# Substitutions in an antibody Fv against a YbgC/FadM thioesterase

The target was a YbgC/FadM family acyl-CoA thioesterase from Rhodospirillaceae.

Target sequence: MYHSNYLNFAERARTEMVRTLGIRQSDLAAGGKGHAFAVRHMGVDFLKPARLDDLLEVETAVVEVGGASMELAQIISRLDDGAVLVRLQVRLAYISLADGKPARIPPGLKAPMQAPMQAKVNETNERL

Starting Fv, numbered sequentially along each chain: VH: QVQLVQSGAEVRKPGASVTVSCKTSGYTSTFNFIVWVRQAPGQGLEWMGVIGVGSGNPYFAQKFKGRVTLTRDTSTSTVFMELSSLRSDDTAIYYCAREVVSPSISSPFDAFDFWGQGTLVTVSS VL: DIVMTQSPLSLPVTPGEAASISCRSSQSLLTSDGYNWLDWYLQKPGQSPQLLIYLASKRHTGVPHRFSGSGSGTEFTLKISRVEAEDVGVYYCMQSLQSRTFGQGTKVEIK

Nothing was measured in a lab: every structure was predicted, and every outcome was a model's judgment of the interface.

## Design 1

Heavy-chain p.Pro103Gln with light-chain p.Arg100Ser ranked lower than the starting Fv, which remained the current lead. The pair removed a rigid ring from CDR-H3 and a positive charge from CDR-L3. The model could not place either antibody reliably, so we had no contacts to explain the drop.

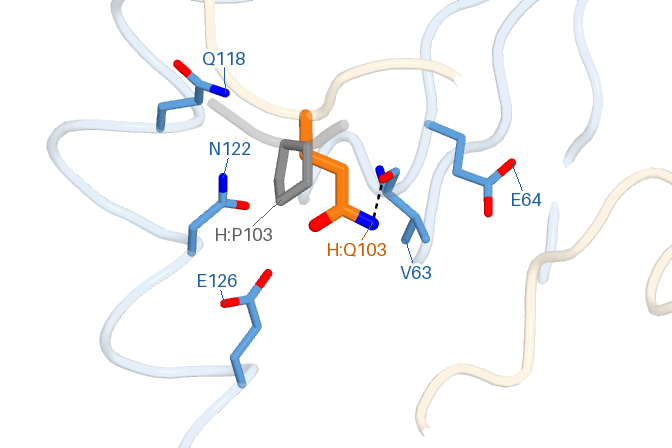
Heavy-chain p.Pro103Gln, with the old binder overlaid on the new pose, the old side chain gray, the new one orange, and target residues including Val63, Glu64 and Gln118 blue. Only one of the repeated predictions is pictured each time, with dashes for its possible hydrogen bonds; the description keeps to bonds found in a majority of the models.

## Design 2

With light-chain p.Ser96Gly and p.Arg100Pro, the modelled interaction got weaker. Glycine loosens a backbone and proline constrains it, so CDR-L3 may have changed shape, but the docking was too uncertain to tell.

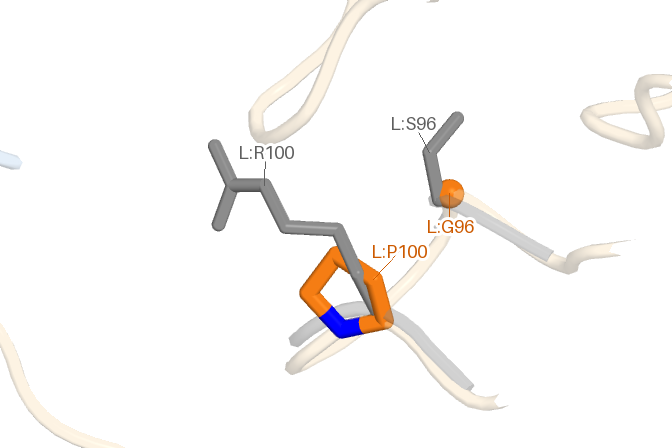
Light-chain p.Ser96Gly and p.Arg100Pro, with the old binder overlaid on the new pose and no target residue near enough to draw.

## Design 3

Heavy-chain p.Phe31Leu and p.Pro103Met gave a predicted loss. CDR-H1 gave up an aromatic ring, while CDR-H3 took on a flexible hydrophobic side chain. Without a trustworthy pose, we could blame neither.

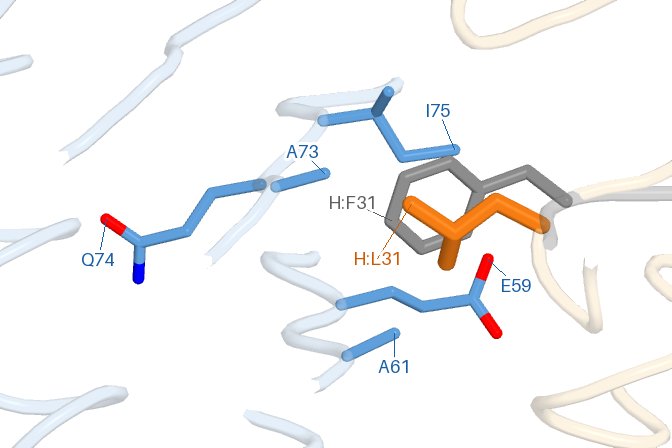
Heavy-chain p.Phe31Leu beside target Glu59, Ala61, Ala73, Gln74 and Ile75.

## Design 4

On its own, heavy-chain p.Phe33Leu made the Fv less likely to bind, by the model. Leucine kept this CDR-H1 position hydrophobic, which suggested that the ring's size or flatness mattered, although there were no dependable contacts to confirm it.

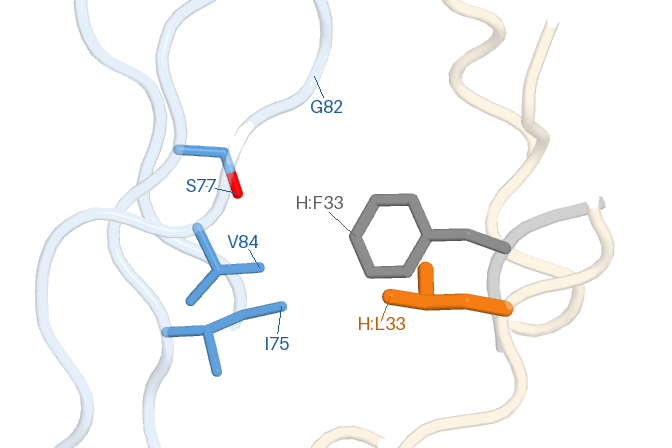
Heavy-chain p.Phe33Leu near target Ile75, Ser77, Gly82 and Val84.

## Design 5

Next came heavy-chain p.Ile105Val with light-chain p.Leu97Ile, and the design ranked lower. Both were conservative, trimming a carbon in CDR-H3 and moving a branch point in CDR-L3. The placement remained uncertain and the loss unexplained.

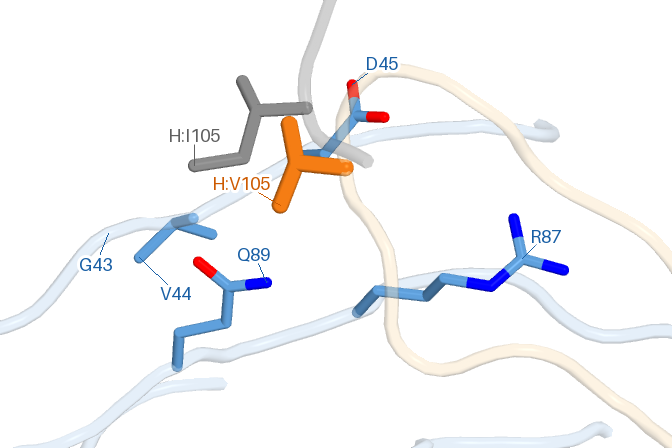
Heavy-chain p.Ile105Val with target Gly43, Val44, Asp45, Arg87 and Gln89.

## Design 6

Heavy-chain p.Ser55Arg and p.Ser104Glu weakened the modelled interaction. Small serines in CDR-H2 and CDR-H3 became long, charged residues, with no credible pose to show us what they met. The starting Fv was still the current lead.

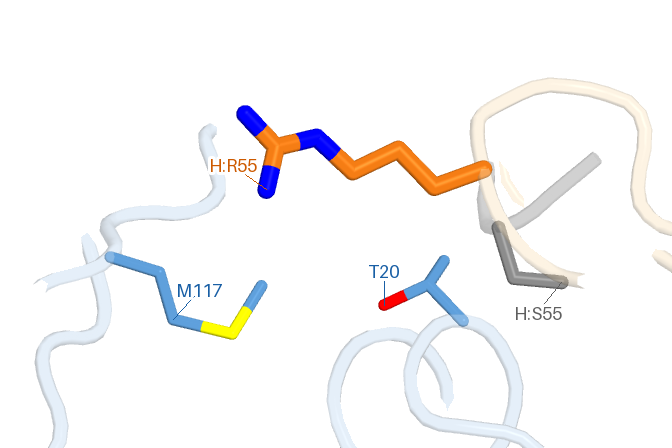
Heavy-chain p.Ser55Arg near target Thr20 and Met117, with the old binder overlaid on the new pose.

## Design 7

Light-chain p.Gln98Tyr produced a large predicted gain and became the current lead. Now we had a pose worth reading. With glutamine, the Fv had no settled position; with tyrosine, this CDR-L3 residue lay against target Arg51 and Arg78.

Why might that suit the site? An aromatic ring offers a broad face to arginine's flat, charged end and its aliphatic stem. That packing plausibly anchored the loop, and since the substitution came alone, it earned the credit.

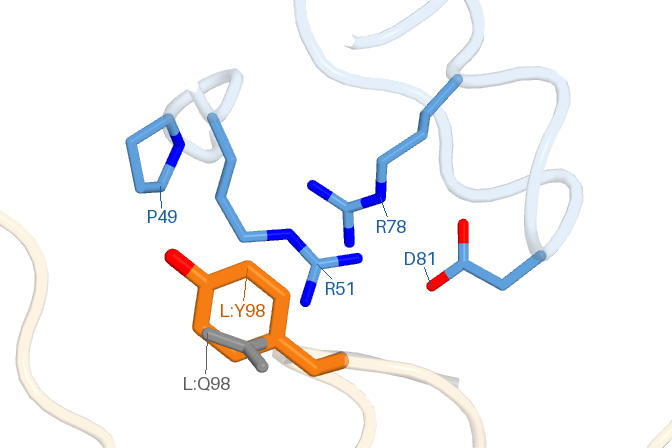
Light-chain p.Gln98Tyr among target Pro49, Arg51, Arg78 and Asp81.

## Design 8

After light-chain p.Ser96Gln and p.Tyr98Asp, the design ranked far lower. In the current lead, light-chain Ser96 made a backbone hydrogen bond to target Lys48, and the tyrosine rested on target Arg51 and Arg78. The variant could no longer be placed reliably.

You might have expected aspartate to suit those arginines, but its charge may have been a poor trade for the ring. The longer glutamine could also have disturbed the loop.

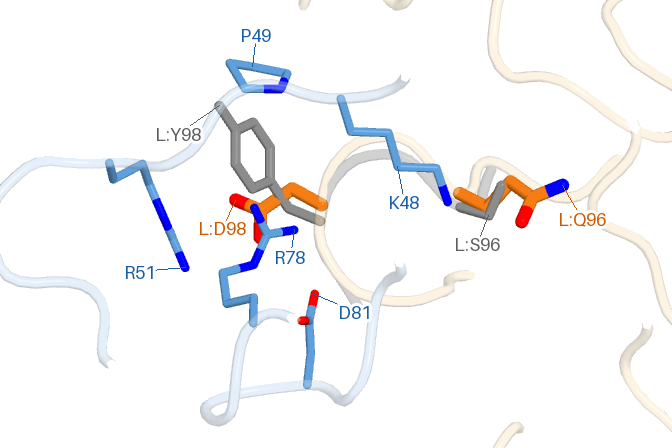
Light-chain p.Ser96Gln and p.Tyr98Asp, overlaid on the earlier design's pose, near target Lys48, Arg51 and Arg78.

## Design 9

Heavy-chain p.Ser102Asp and p.Pro103Tyr strengthened the modelled interaction, and both entered the current lead. In CDR-H3, Ser102 had made a backbone hydrogen bond to target Arg87, while Pro103 grazed target Arg87 and Gln89. Afterwards, Tyr103 supplied the backbone bond and Asp102 only brushed the arginine. Heavy-chain Phe109 gained packing against that arginine, while heavy-chain Ile105 left target Gly43, Asp45 and Gln89.

The loop seemed to regroup around target Arg87. A nearby negative charge may have helped, but no salt bridge appeared, and neither substitution was tested alone.

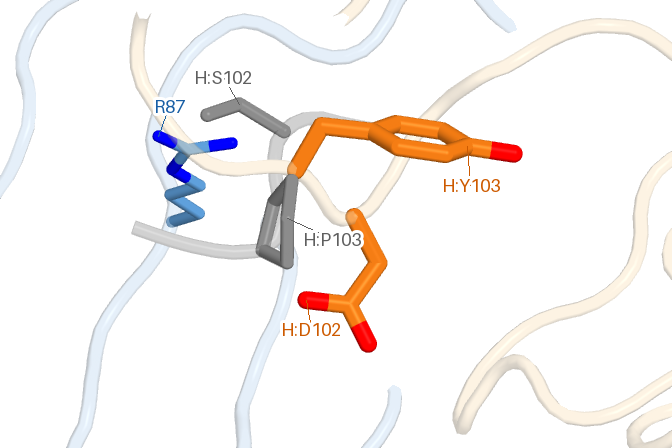
Heavy-chain p.Ser102Asp and p.Pro103Tyr beside target Arg87.

## Design 10

Heavy-chain p.Phe31Leu, this time alone, caused a large predicted loss. The phenylalanine had covered target Glu59, Ala61, Ala73, Gln74 and Ile75; with leucine, the model lost confidence in the pose. Small alanines leave room on a strand surface, and leucine probably could not fill it as the flat ring had.

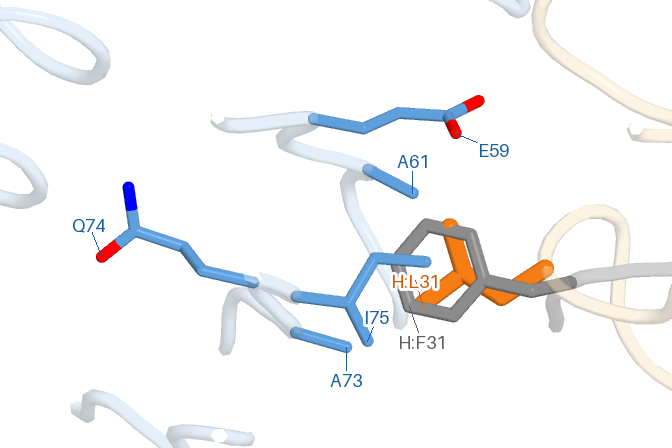
Heavy-chain p.Phe31Leu facing target Glu59, Ala61, Ala73, Gln74 and Ile75.

## Design 11

With heavy-chain p.Phe31Trp and light-chain p.Arg100Ile, the model judged binding far less likely. No reliable pose remained to show the heavy-chain ring's packing or the hydrogen bond that light-chain Arg100 had made to the backbone of target Asp81. Tryptophan may have been too bulky, and isoleucine's side chain cannot donate that bond. Either could have driven the loss.

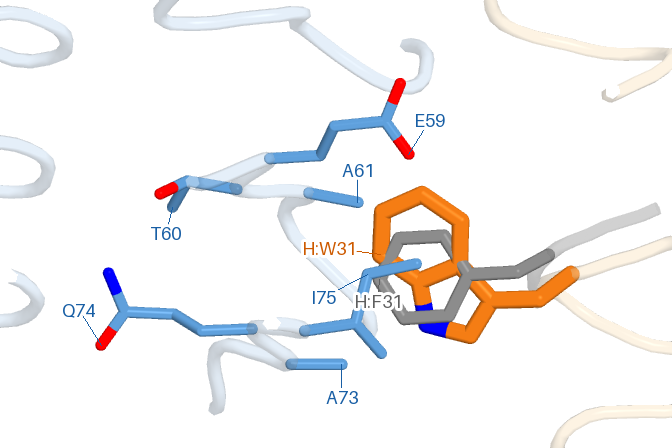
Heavy-chain p.Phe31Trp with target residues including Glu59, Ala61, Ala73 and Ile75.

## Design 12

Heavy-chain p.Tyr103Pro with light-chain p.Asp33Glu ranked higher and became the current lead. The tyrosine's backbone bond to target Arg87 went, but the restored proline nestled against target Ala73, Ile75, Arg87, Leu88 and Gln89. Heavy-chain Ile105 gained a backbone bond to target Arg87, and light-chain Arg100 bonded to the backbone of target Gly82.

In CDR-L1, aspartate had touched only target Phe46, whereas glutamate also reached Leu47 and Lys48. Its extra carbon may have brought the acid closer to the lysine. Proline, now beside heavy-chain Asp102, also sat more snugly than it had earlier, so we could not divide the credit.

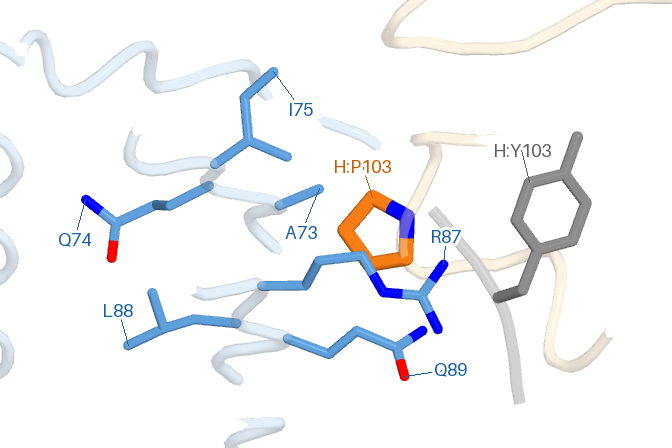
Heavy-chain p.Tyr103Pro near target Ala73, Ile75, Arg87, Leu88 and Gln89, with the old binder overlaid on the new pose.

## Design 13

Heavy-chain p.Ser104Phe and p.Ser107Asp left the ranking about the same and were not kept. In CDR-H3, Ser104 had skimmed target Gln89, while phenylalanine spread over target Val63, Ala73 and Gln89. Position 107 went from no lasting contact to a faint one with target Arg87.

Heavy-chain Pro103 traded packing on target Gln89 for a backbone hydrogen bond, and light-chain Thr31 bonded to the backbone of target Leu47. However, heavy-chain Phe33 lost target Val84, and light-chain Glu33 lost target Lys48. The gains and losses may have cancelled.

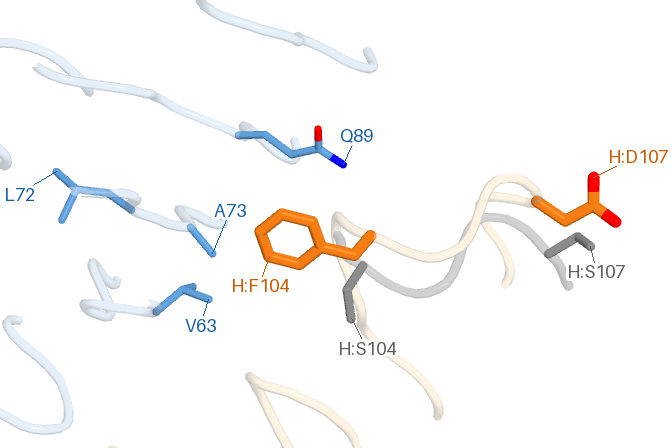
Heavy-chain p.Ser104Phe and p.Ser107Asp with target Val63, Leu72, Ala73 and Gln89.

## Design 14

Heavy-chain p.Gly54Asn with light-chain p.Trp37Phe made the modelled interaction much weaker. The tryptophan had packed against target Leu47 and Lys48 and hydrogen-bonded to the Leu47 backbone. The Fv now adopted a different pose, with phenylalanine against target Gly67 and Arg104. Heavy-chain position 54, in CDR-H2, only grazed target Gln114 either way.

Phenylalanine lacks tryptophan's hydrogen-bond donor, and asparagine may have restricted a turn that glycine allowed. This pair could not separate those explanations.

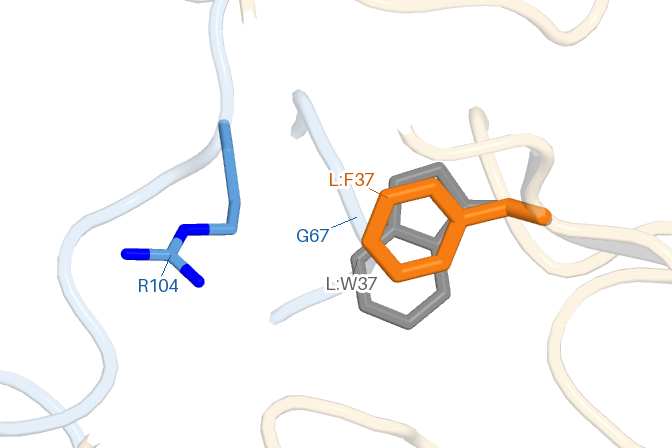
Light-chain p.Trp37Phe near target Gly67 and Arg104, with the old binder overlaid on the new pose.

## Design 15

Light-chain p.Tyr35Gln ranked far lower. This CDR-L1 tyrosine had leaned on target Leu47, while glutamine found no consistent partner. The pose shifted, light-chain Glu33 also lost that leucine, and heavy-chain Pro103 came away from target Leu88 and Gln89. The ring's hydrophobic contact apparently helped to position both chains.

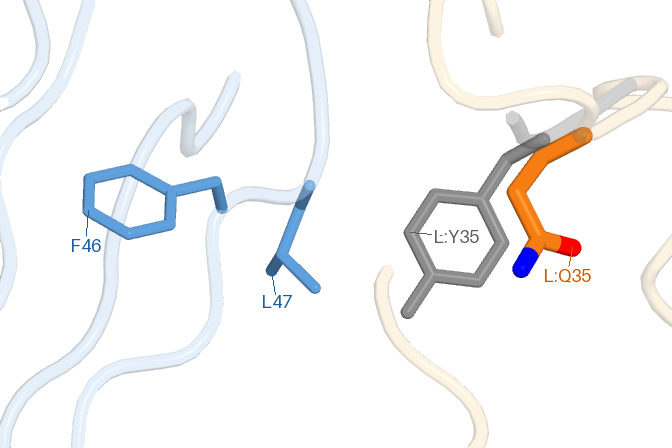
Light-chain p.Tyr35Gln beside target Phe46 and Leu47.

## Design 16

For heavy-chain p.Ala111Gly, the prediction was essentially unchanged, and the current lead stayed. Neither residue at this CDR-H3 position held a contact with the target. Heavy-chain Pro103 lost target Leu88 and Gln89, and heavy-chain Phe109 lost target Leu47, which suggested that those particular contacts were dispensable.

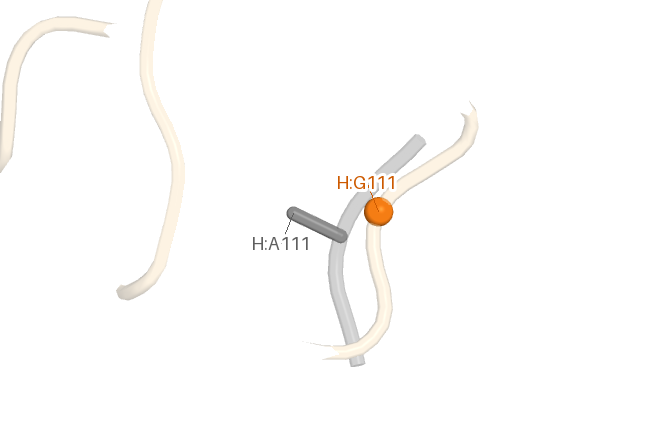
Heavy-chain p.Ala111Gly, with no target residue close enough to show.

## Design 17

Heavy-chain p.Ser104Phe with light-chain p.Trp37Phe came out roughly level with the current lead and was not adopted. Heavy-chain Phe104 again covered target Val63, Ala73 and Gln89. Light-chain Phe37 kept the packing against target Leu47 and Lys48, without tryptophan's hydrogen bond.

Elsewhere, packing gave way to hydrogen bonds. Heavy-chain Pro103 made that exchange at target Gln89, light-chain Thr31 left target Pro49 for the Leu47 backbone, and light-chain Glu33 lost target Leu47 while bonding to His3.

Light-chain Phe37 was therefore tolerable here. That cast suspicion on heavy-chain Asn54 in design 14, although the added heavy-chain ring might have masked a cost.

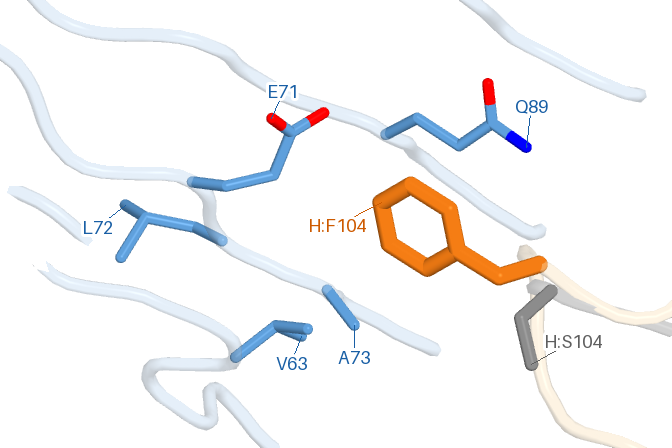
Heavy-chain p.Ser104Phe among target Val63, Glu71, Leu72, Ala73 and Gln89.

## What the predictions favored

The best overall was design 12, which carried light-chain p.Gln98Tyr and p.Asp33Glu with heavy-chain p.Ser102Asp. It ranked far above the start, with a moderately confident predicted interface.

Final sequence: VH: QVQLVQSGAEVRKPGASVTVSCKTSGYTSTFNFIVWVRQAPGQGLEWMGVIGVGSGNPYFAQKFKGRVTLTRDTSTSTVFMELSSLRSDDTAIYYCAREVVDPSISSPFDAFDFWGQGTLVTVSS VL: DIVMTQSPLSLPVTPGEAASISCRSSQSLLTSEGYNWLDWYLQKPGQSPQLLIYLASKRHTGVPHRFSGSGSGTEFTLKISRVEAEDVGVYYCMQSLYSRTFGQGTKVEIK

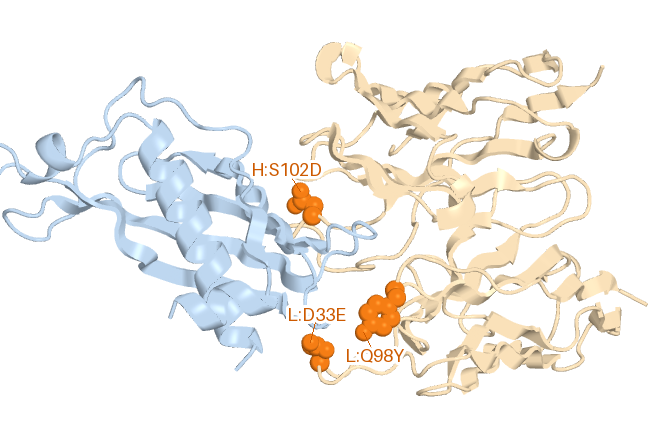
The whole final complex, with the target pale blue, the binder pale orange, and side chains differing from the start as orange spheres.

So what did this target want? Above all, the predictions favored well-placed aromatic rings: light-chain Tyr98 against target Arg51 and Arg78, heavy-chain Phe31 on the strand surface around target Ala61 and Ala73, and light-chain Tyr35 on target Leu47. Each was supported by a single substitution with a large effect. Heavy-chain Phe33, which finally lay on target Ile75 and Val84, had also outranked leucine.

From paired substitutions came a less certain preference for acids near basic residues, with heavy-chain Asp102 by target Arg87 and light-chain Glu33 by target Lys48, and for a compact proline at heavy-chain 103. The final model also placed light-chain Trp37 on target Leu47 and Lys48, and bonded light-chain Arg100 to the backbone of target Asp81 and Gly82. Heavy-chain Asp110 formed a salt bridge with target Lys48, while heavy-chain Ser55 hydrogen-bonded to target Glu59, and heavy-chain Asn57 and Tyr59 to target Glu57. None of these was tested alone.

The predictions argued against replacing the key rings with aliphatic or polar side chains and, more tentatively, against enlarging heavy-chain Phe31 or Gly54 or removing light-chain Arg100. Extra contact was not enough, either: both designs with a ring at heavy-chain 104 added packing there without a predicted gain.